# Nanobody replacements against WhiA

The target is the DNA-binding protein WhiA from a Clostridiales bacterium.

Target sequence, possibly a single domain: MLVQKYVDGKTARAGNLMLANTDKSVSAAIRQYHDAVTLRDATCGFIGVPKEIKDVAEARIEHADISLDELVERLPEKITKSGLYHRLQKLHELAEKIREEGK

Starting nanobody, numbered sequentially along the chain: QVQLVESGGGLVRPGGSLRLSCAASGSLSNIIYMGWYRQAPGKQRELVARIFSNGITKYADSVKGRFTISRDNAKNAVYLQMNSLKPEDTAVYYCNALDYLGSFNLYWGQGTQVTVSS

Co-folded model of the target and the binder:
Amino acid sequence: MLVQKYVDGKTARAGNLMLANTDKSVSAAIRQYHDAVTLRDATCGFIGVPKEIKDVAEARIEHADISLDELVERLPEKITKSGLYHRLQKLHELAEKIREEGK
Amino acid sequence: QVQLVESGGGLVRPGGSLRLSCAASGSLSNIIYMGWYRQAPGKQRELVARIFSNGITKYADSVKGRFTISRDNAKNAVYLQMNSLKPEDTAVYYCNALDYLGSFNLYWGQGTQVTVSS
Repeated sequence: MLVQKYVDGKTARAGNLMLANTDKSVSAAIRQYHDAVTLRDATCGFIGVPKEIKDVAEARIEHADISLDELVERLPEKITKSGLYHRLQKLHELAEKIREEGK
Repeated sequence: QVQLVESGGGLVRPGGSLRLSCAASGSLSNIIYMGWYRQAPGKQRELVARIFSNGITKYADSVKGRFTISRDNAKNAVYLQMNSLKPEDTAVYYCNALDYLGSFNLYWGQGTQVTVSS
């Protein structure tokens, strides 16, 4: 009840949805969105990035707040939810390394 | 095991030029980008220039028109031609490379000192 009310009050602005969410799965989605944007910006639009990582990063940017069950269906290739999770973990680890560069 | 080795740093007067080189010892399989960062004392490390696998380049605003990044793909080497040097260009310059071989590998050089002083 209170958490839903707080989340609803903060979902009105597309940019702020990613920052204000308190749900664990939506908080993970916000982190993944930021990871994907980090990689996109650092690689000037995913130049040289393997297709498997580029695809999940682009999908999360396009669909910033949907579940992994939904996100996996938006990919151009069929993979399992577990496969999607592993690719998102690779994305996160890379984004952390890039953030240490001082972008 | 990949090591990036910078060279070409030194002391130069304002208005002078230096050319930095960075070469990989070892094998880089699928280079996504190579680039140069710099860090002045008491400041955060900042991007100077980056060159991508397709040849696109990006520069910090403070060096545009004065610095040119280039790459020799056969040697896995990257160069930074620095012209019209200013005292504010004084820093340790670091080479880096992002490579992909089943996993992402981000390599850094040890740094080379550039000092621009009268």

Structures and outcomes alike are computed rather than measured, and every verdict on binding comes from a predicted interface score.

## Step 1. Binder positions 33 and 102

Changing tyrosine 33 to glutamate and glycine 102 to tyrosine ranks far lower than the parent, here the starting nanobody. In the parent, CDR1's Tyr33 rests on target Thr43 and hydrogen-bonds to target Glu101, while the backbone of CDR3's Gly102 bonds to target Lys90. The variant has no reliable pose. Charge repulsion from Glu101 or a strained loop could each explain this.

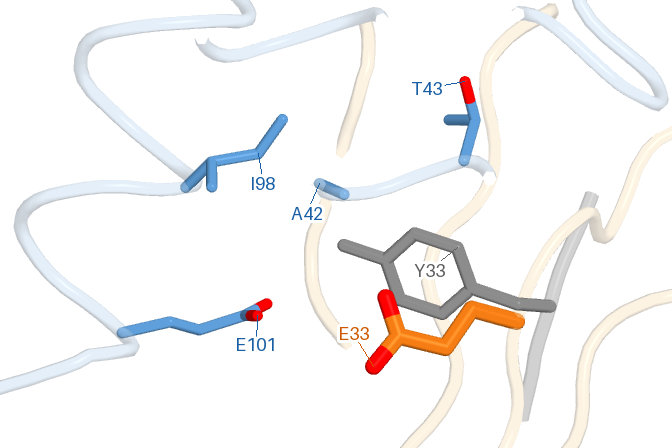
Tyrosine 33 to glutamate near target Thr43 and Glu101, with the old side chain gray, the new one orange and target residues blue. The close-ups each come from a single predicted structure, whose polar contacts are dashed; the text goes by what most predictions agree on, which may be fewer bonds.

## Step 2. Binder positions 56 and 100

With isoleucine 56 to valine and tyrosine 100 to leucine, predicted binding is greatly reduced. Ile56 in CDR2 only grazes target Cys44 and Ile47, whereas Tyr100 in CDR3 lies against target Pro50 and hydrogen-bonds to Glu52. No trustworthy complex emerges. Losing a ring that suits proline is a plausible cause, though neither replacement is tested alone.

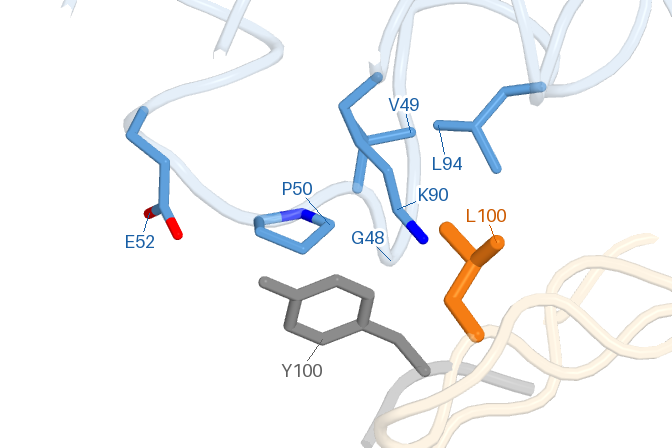
Tyrosine 100 to leucine near target Pro50 and Glu52.

## Step 3. Binder position 33

Replacing tyrosine 33 with phenylalanine is predicted to weaken binding sharply. The ring that meets target Thr43 remains, but the hydroxyl that bonds to target Glu101 is gone, and the model cannot place the binder with confidence. So small a chemical difference suggests that this hydrogen bond is an anchor.

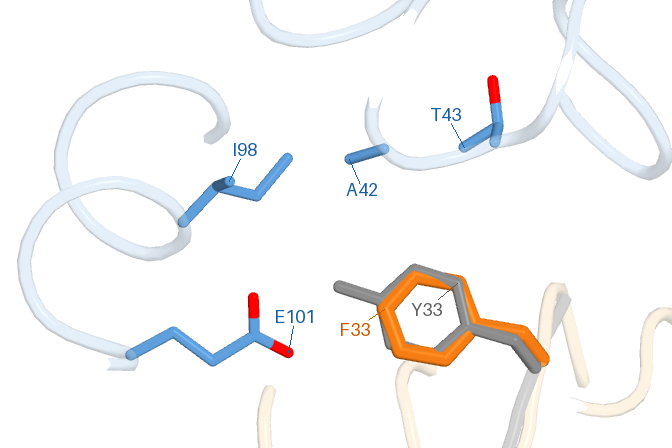
Tyrosine 33 to phenylalanine beside target Thr43 and Glu101.

## Step 4. Binder position 32

Isoleucine 32 to tyrosine is far inferior by the score. The parent's Ile32, in CDR1, sits against Gly48 in a target loop, and the variant finds no dependable pose. Glycine lets a neighbor come close to the backbone, where a long aromatic side chain may not fit.

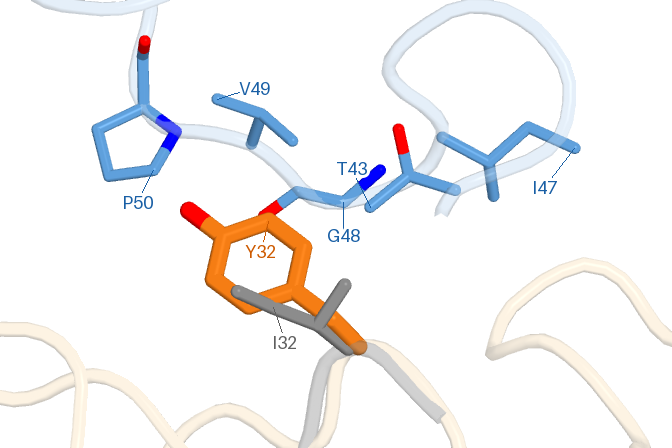
Isoleucine 32 to tyrosine, laid onto the parent's pose near target Ile47 and Gly48.

## Step 5. Binder position 33

The variant carrying tyrosine 33 to alanine ranks much lower. A methyl group cannot reproduce the ring's contact with target Thr43 or the bond to Glu101, and the docking becomes uncertain. This fits the idea that the position needs a long side chain with a hydrogen-bond donor at its tip.

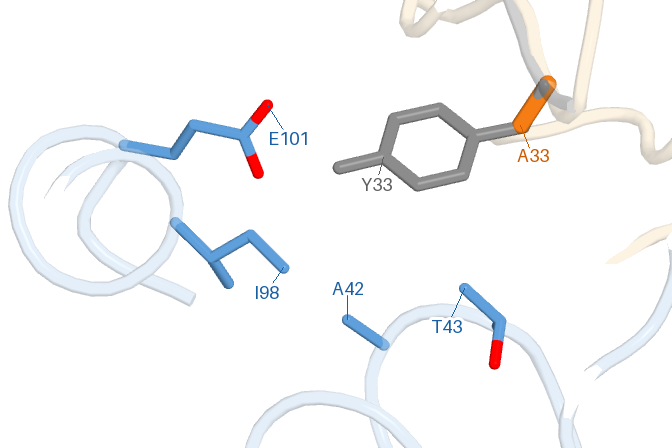
Tyrosine 33 to alanine, laid onto the parent's pose near target Thr43 and Glu101.

## Step 6. Binder position 32

Predicted binding is heavily reduced by isoleucine 32 to alanine. No credible pose remains, perhaps because alanine is too short to cover target Gly48. Since a larger residue fares as poorly, the site appears to select for isoleucine's size and shape, either for contact or to support CDR1.

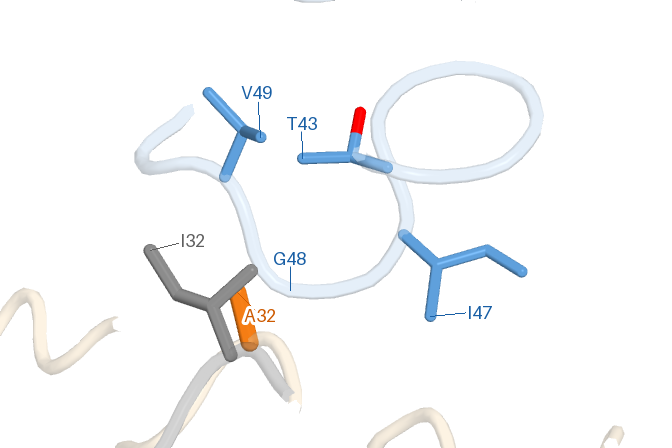
Isoleucine 32 to alanine near target Ile47 and Gly48.

## Step 7. Binder positions 104 and 106

Together, phenylalanine 104 to tryptophan and leucine 106 to arginine rank far below the parent. In CDR3, Phe104 nestles among target Pro50, Ile53 and Leu94 and bonds through its backbone to Lys97, while Leu106 lies along target Lys97 and Glu101. The variant's placement is unresolved. Tryptophan may overfill the hydrophobic patch, or arginine may be repelled by Lys97.

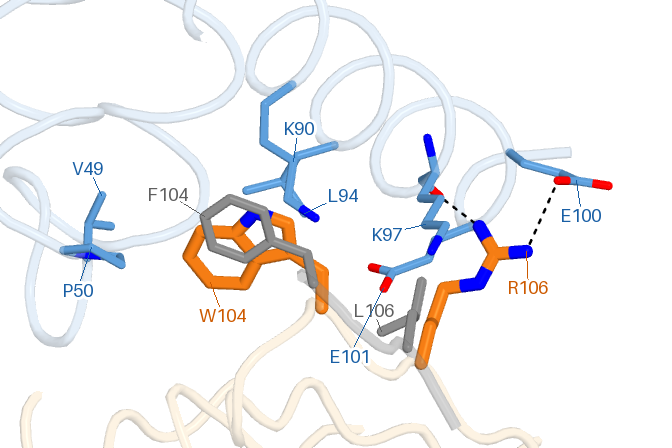
Phenylalanine 104 to tryptophan and leucine 106 to arginine near target Pro50, Leu94, Lys97 and Glu101.

## Step 8. Binder position 33

By the score, tyrosine 33 to histidine is greatly inferior, and it yields no convincing complex. Histidine is aromatic and can donate a hydrogen bond, but it is shorter than tyrosine. It probably cannot reach target Glu101 while covering Thr43.

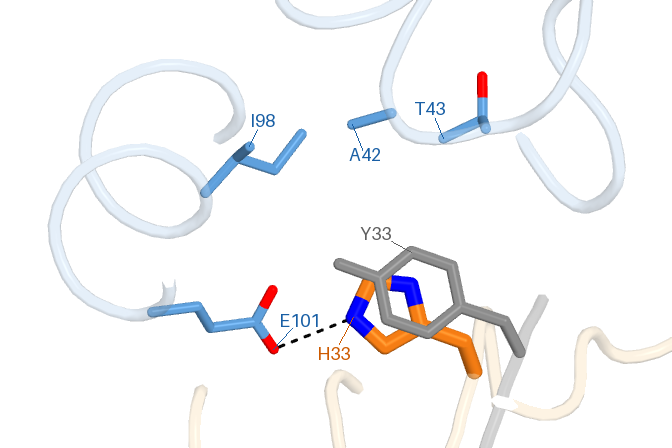
Tyrosine 33 to histidine near target Thr43 and Glu101.

## Step 9. Binder positions 100 and 106

Tyrosine 100 to phenylalanine with leucine 106 to valine ranks lower. Phe100 keeps the contact with target Pro50 but cannot bond to Glu52, and the shorter Val106 reaches target Lys97 but no longer Glu101. Binder Gly102 also loses its bond to target Lys90, although binder Tyr33 gains packing against Glu101. CDR3 seems to grip more loosely, with neither replacement separately accountable.

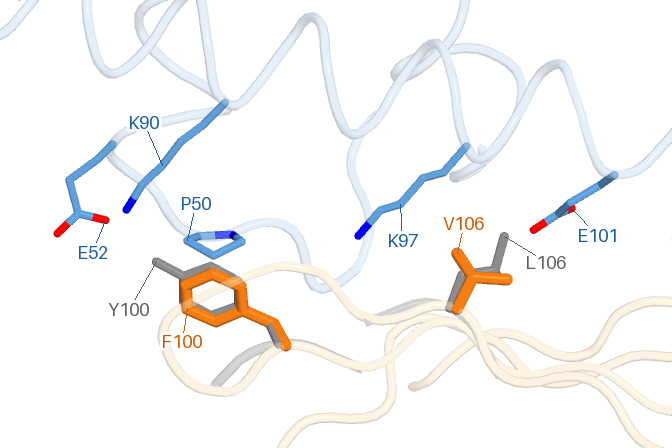
Tyrosine 100 to phenylalanine and leucine 106 to valine near target Pro50, Glu52, Lys97 and Glu101.

## Step 10. Binder positions 53 and 56

Serine 53 to alanine with isoleucine 56 to leucine ranks higher, and this variant becomes the parent. Both before and after, these CDR2 residues only brush the target loop, position 53 at Ile47 and Gly48 and position 56 at Cys44 and Ile47. Nonpolar side chains suit that surface, but the contacts do not explain the gain or show which replacement supplies it.

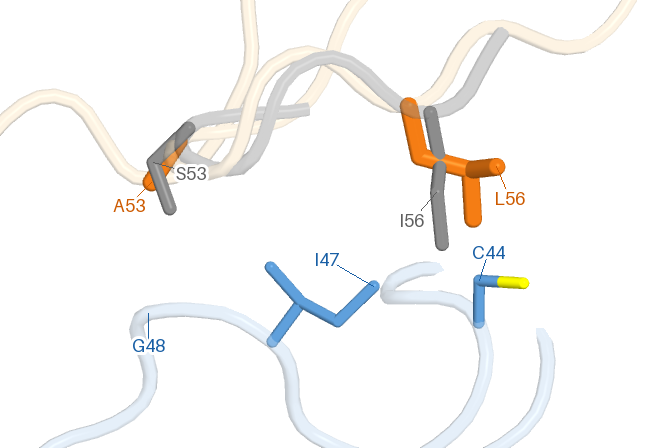
Serine 53 to alanine and isoleucine 56 to leucine beside target Cys44, Ile47 and Gly48.

## Step 11. Binder position 52

Phenylalanine 52 to leucine is predicted to strengthen binding and is carried forward. The parent's Phe52 covers target Thr43, Cys44 and Ile47, while leucine holds only the first two in this model. However, binder Lys58 now leans on Cys44 and hydrogen-bonds to the backbone of target Asp41. The smaller side chain may let this part of CDR2 settle closer.

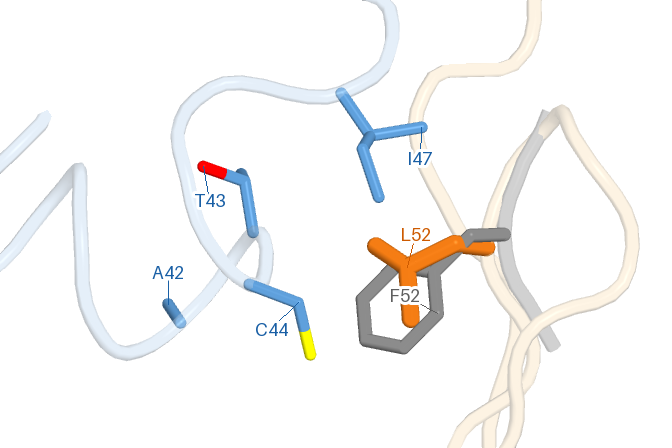
Phenylalanine 52 to leucine against target Thr43, Cys44 and Ile47.

## Step 12. Binder positions 52 and 53

Leucine 52 back to phenylalanine, together with alanine 53 to glycine, is inferior by the score. The ring adds contacts with target Ala42 and Ile47, while Gly53 loses alanine's faint touch on Gly48. Binder Leu56 and Lys58 both leave target Cys44, and Lys58 gives up its bond to Asp41. This supports the idea that bulk at 52 holds its neighbors away, though glycine's flexibility may contribute.

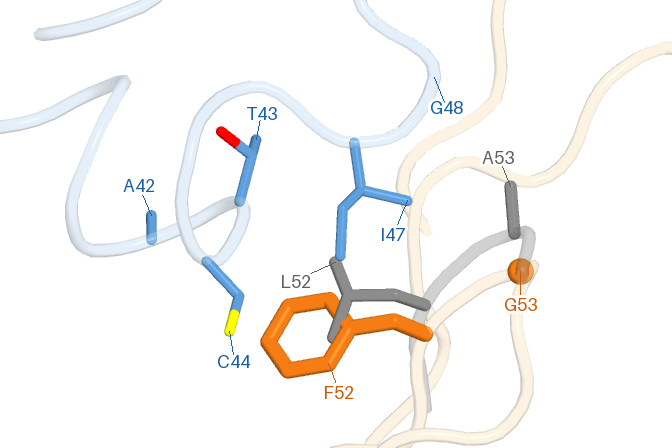
Leucine 52 to phenylalanine and alanine 53 to glycine near target Ala42, Cys44, Ile47 and Gly48.

## Step 13. Binder position 101

With leucine 101 to aspartate, predicted binding is improved, giving a new parent that also retains Leu52, Ala53 and Leu56. Neither side chain at this CDR3 position has a lasting contact with the target, so direct interactions do not account for the result. Aspartate may suit an exposed position or favor the loop's bound shape.

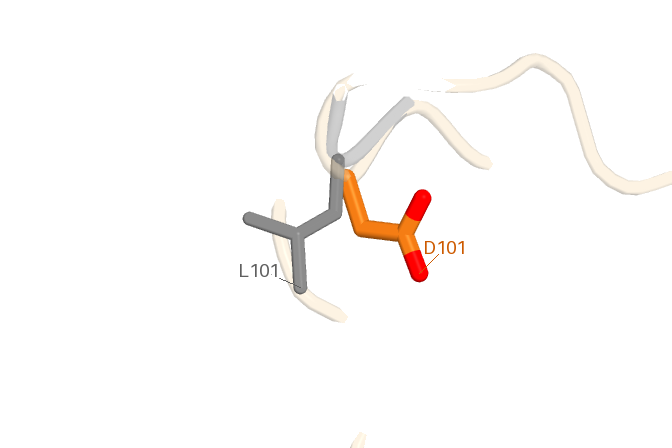
Leucine 101 to aspartate, with no target residue close enough to be drawn.

## Step 14. Binder position 53

Changing alanine 53 to aspartate ranks far lower. Alanine sits lightly beside target Ile47 and Gly48, whereas the variant docks differently, with Asp53 hydrogen-bonded to the target's own Tyr33. A carboxylate is probably costly beside that nonpolar loop, and the new bond does not appear to compensate.

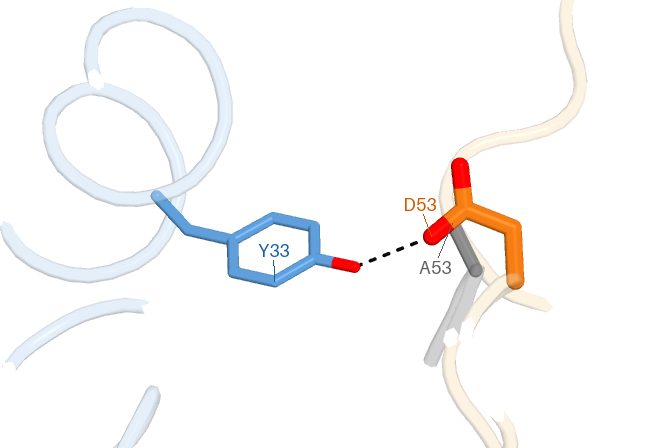
Alanine 53 to aspartate near target Tyr33, with the parent laid onto the new pose.

## Step 15. Binder positions 33 and 98

The pairing of tyrosine 33 to glycine and leucine 98 to proline is predicted to weaken binding severely. In the parent, Tyr33 contacts target Thr43 and Glu101, bonding to the latter, and CDR3's Leu98 meets target Leu94. No reliable pose survives. Earlier steps suggest that losing Tyr33 would suffice, but proline may also distort CDR3.

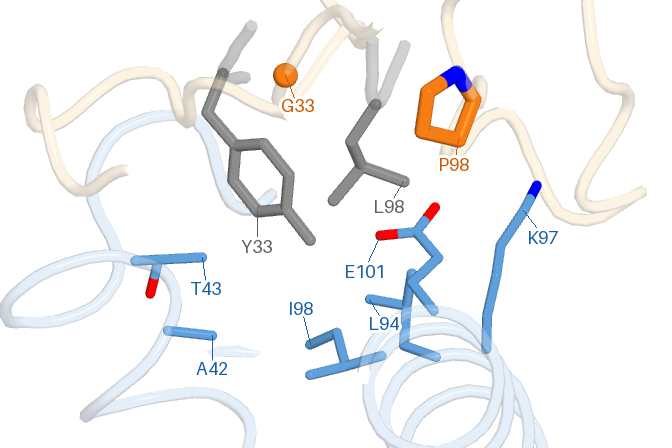
Tyrosine 33 to glycine and leucine 98 to proline near target Thr43, Leu94 and Glu101.

## Step 16. Binder position 98

Leucine 98 to lysine is much inferior by the score. The parent makes a hydrophobic contact here with Leu94 on a target helix, and the variant cannot be docked with any certainty. The likely cost is burying a charge against a nonpolar surface.

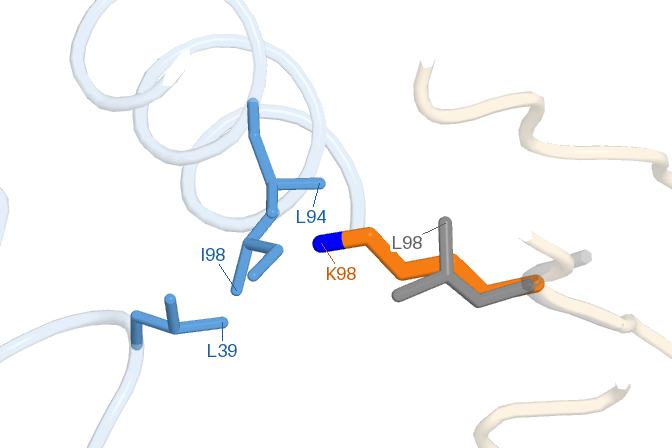
Leucine 98 to lysine, laid onto the parent's pose near target Leu39, Leu94 and Ile98.

## Step 17. Binder positions 96 and 104

Predicted binding is strongly reduced by asparagine 96 to alanine with phenylalanine 104 to methionine. The parent's Asn96, in CDR3, hydrogen-bonds to target Glu101, and Phe104 fits among target Pro50, Ile53, Lys90 and Leu94. The variant's pose is undetermined. Alanine removes a donor and methionine trades a rigid ring for a flexible chain, so either could be responsible.

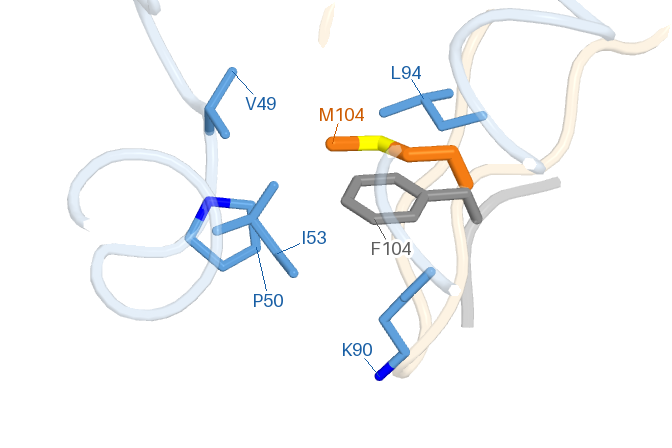
Phenylalanine 104 to methionine, laid onto the parent's pose near target Pro50, Ile53, Lys90 and Leu94.

## Step 18. Binder positions 50 and 56

Arginine 50 to leucine with leucine 56 to histidine ranks far below the parent. In CDR2, Arg50 forms a salt bridge with target Glu101 and both touches Ala42 and bonds to its backbone, whereas Leu50 merely skims Ala42. His56 keeps the contact with target Cys44 and adds Ile47. The lost arginine interactions are the likelier cause, although the replacements are not separated.

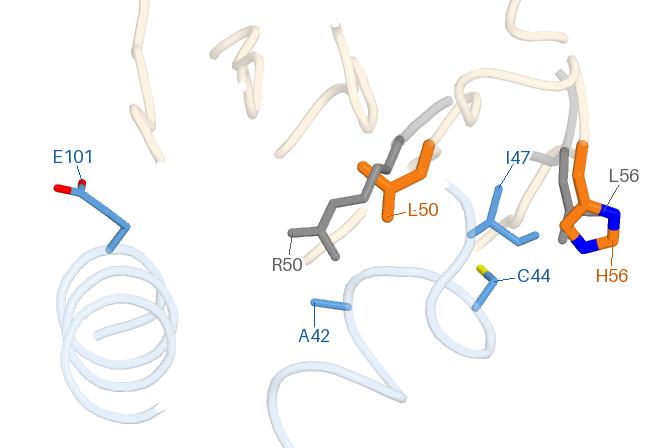
Arginine 50 to leucine and leucine 56 to histidine near target Ala42, Cys44, Ile47 and Glu101.

## The resulting design

The best design comes from step 13 and carries phenylalanine 52 to leucine, serine 53 to alanine, isoleucine 56 to leucine and leucine 101 to aspartate. It ranks far higher than the starting nanobody, and its interface is predicted with confidence.

Final sequence: QVQLVESGGGLVRPGGSLRLSCAASGSLSNIIYMGWYRQAPGKQRELVARILANGLTKYADSVKGRFTISRDNAKNAVYLQMNSLKPEDTAVYYCNALDYDGSFNLYWGQGTQVTVSS

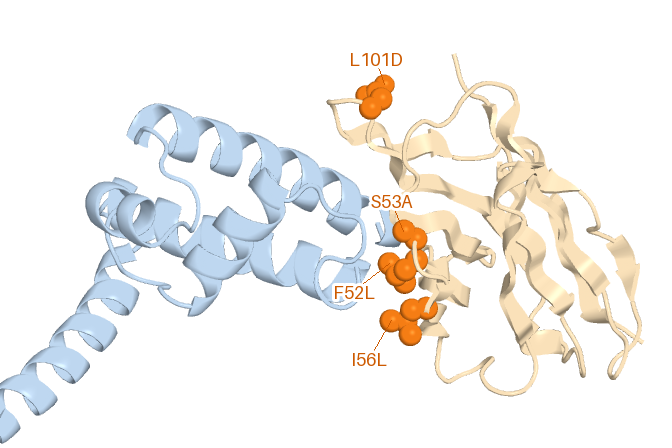
The whole final complex, with the target pale blue, the binder pale orange and the side chains that differ from the start as orange spheres.

## What the predictions favor

The predictions favor surrounding target Glu101 with hydrogen-bond donors and a positive charge. Binder Tyr33, Tyr37, Arg50 and Asn96 provide these, Arg45 bonds to the nearby target backbone, and Leu106 and Trp108 pack alongside. The evidence is clearest for Tyr33, where even phenylalanine and histidine rank far lower.

The target surface around Pro50, Ile53 and Leu94 appears to want hydrophobic partners from CDR3: Leu98, Phe104 and the ring of Tyr100. Tyr100's bond to target Glu52 is absent from the final model, so it may be dispensable. Binder Gly102 and Phe104 add backbone bonds to target Lys90 and Lys97. Support for keeping residues 50, 96, 100, 102, 104 and 106 comes only from paired replacements.

Along target residues 43 to 48, the predictions favor nonpolar side chains of modest size: Ile32, Leu52 and, as a pair, Ala53 and Leu56. Leucine at 52 seems to leave room for binder Lys58 to reach target Asp41. Away from the contacts, aspartate is preferred over leucine at binder position 101.

The changes to avoid are replacing binder Tyr33, making position 32 much larger or smaller, and placing a charge at 53 or 98, where the binder faces nonpolar parts of the target.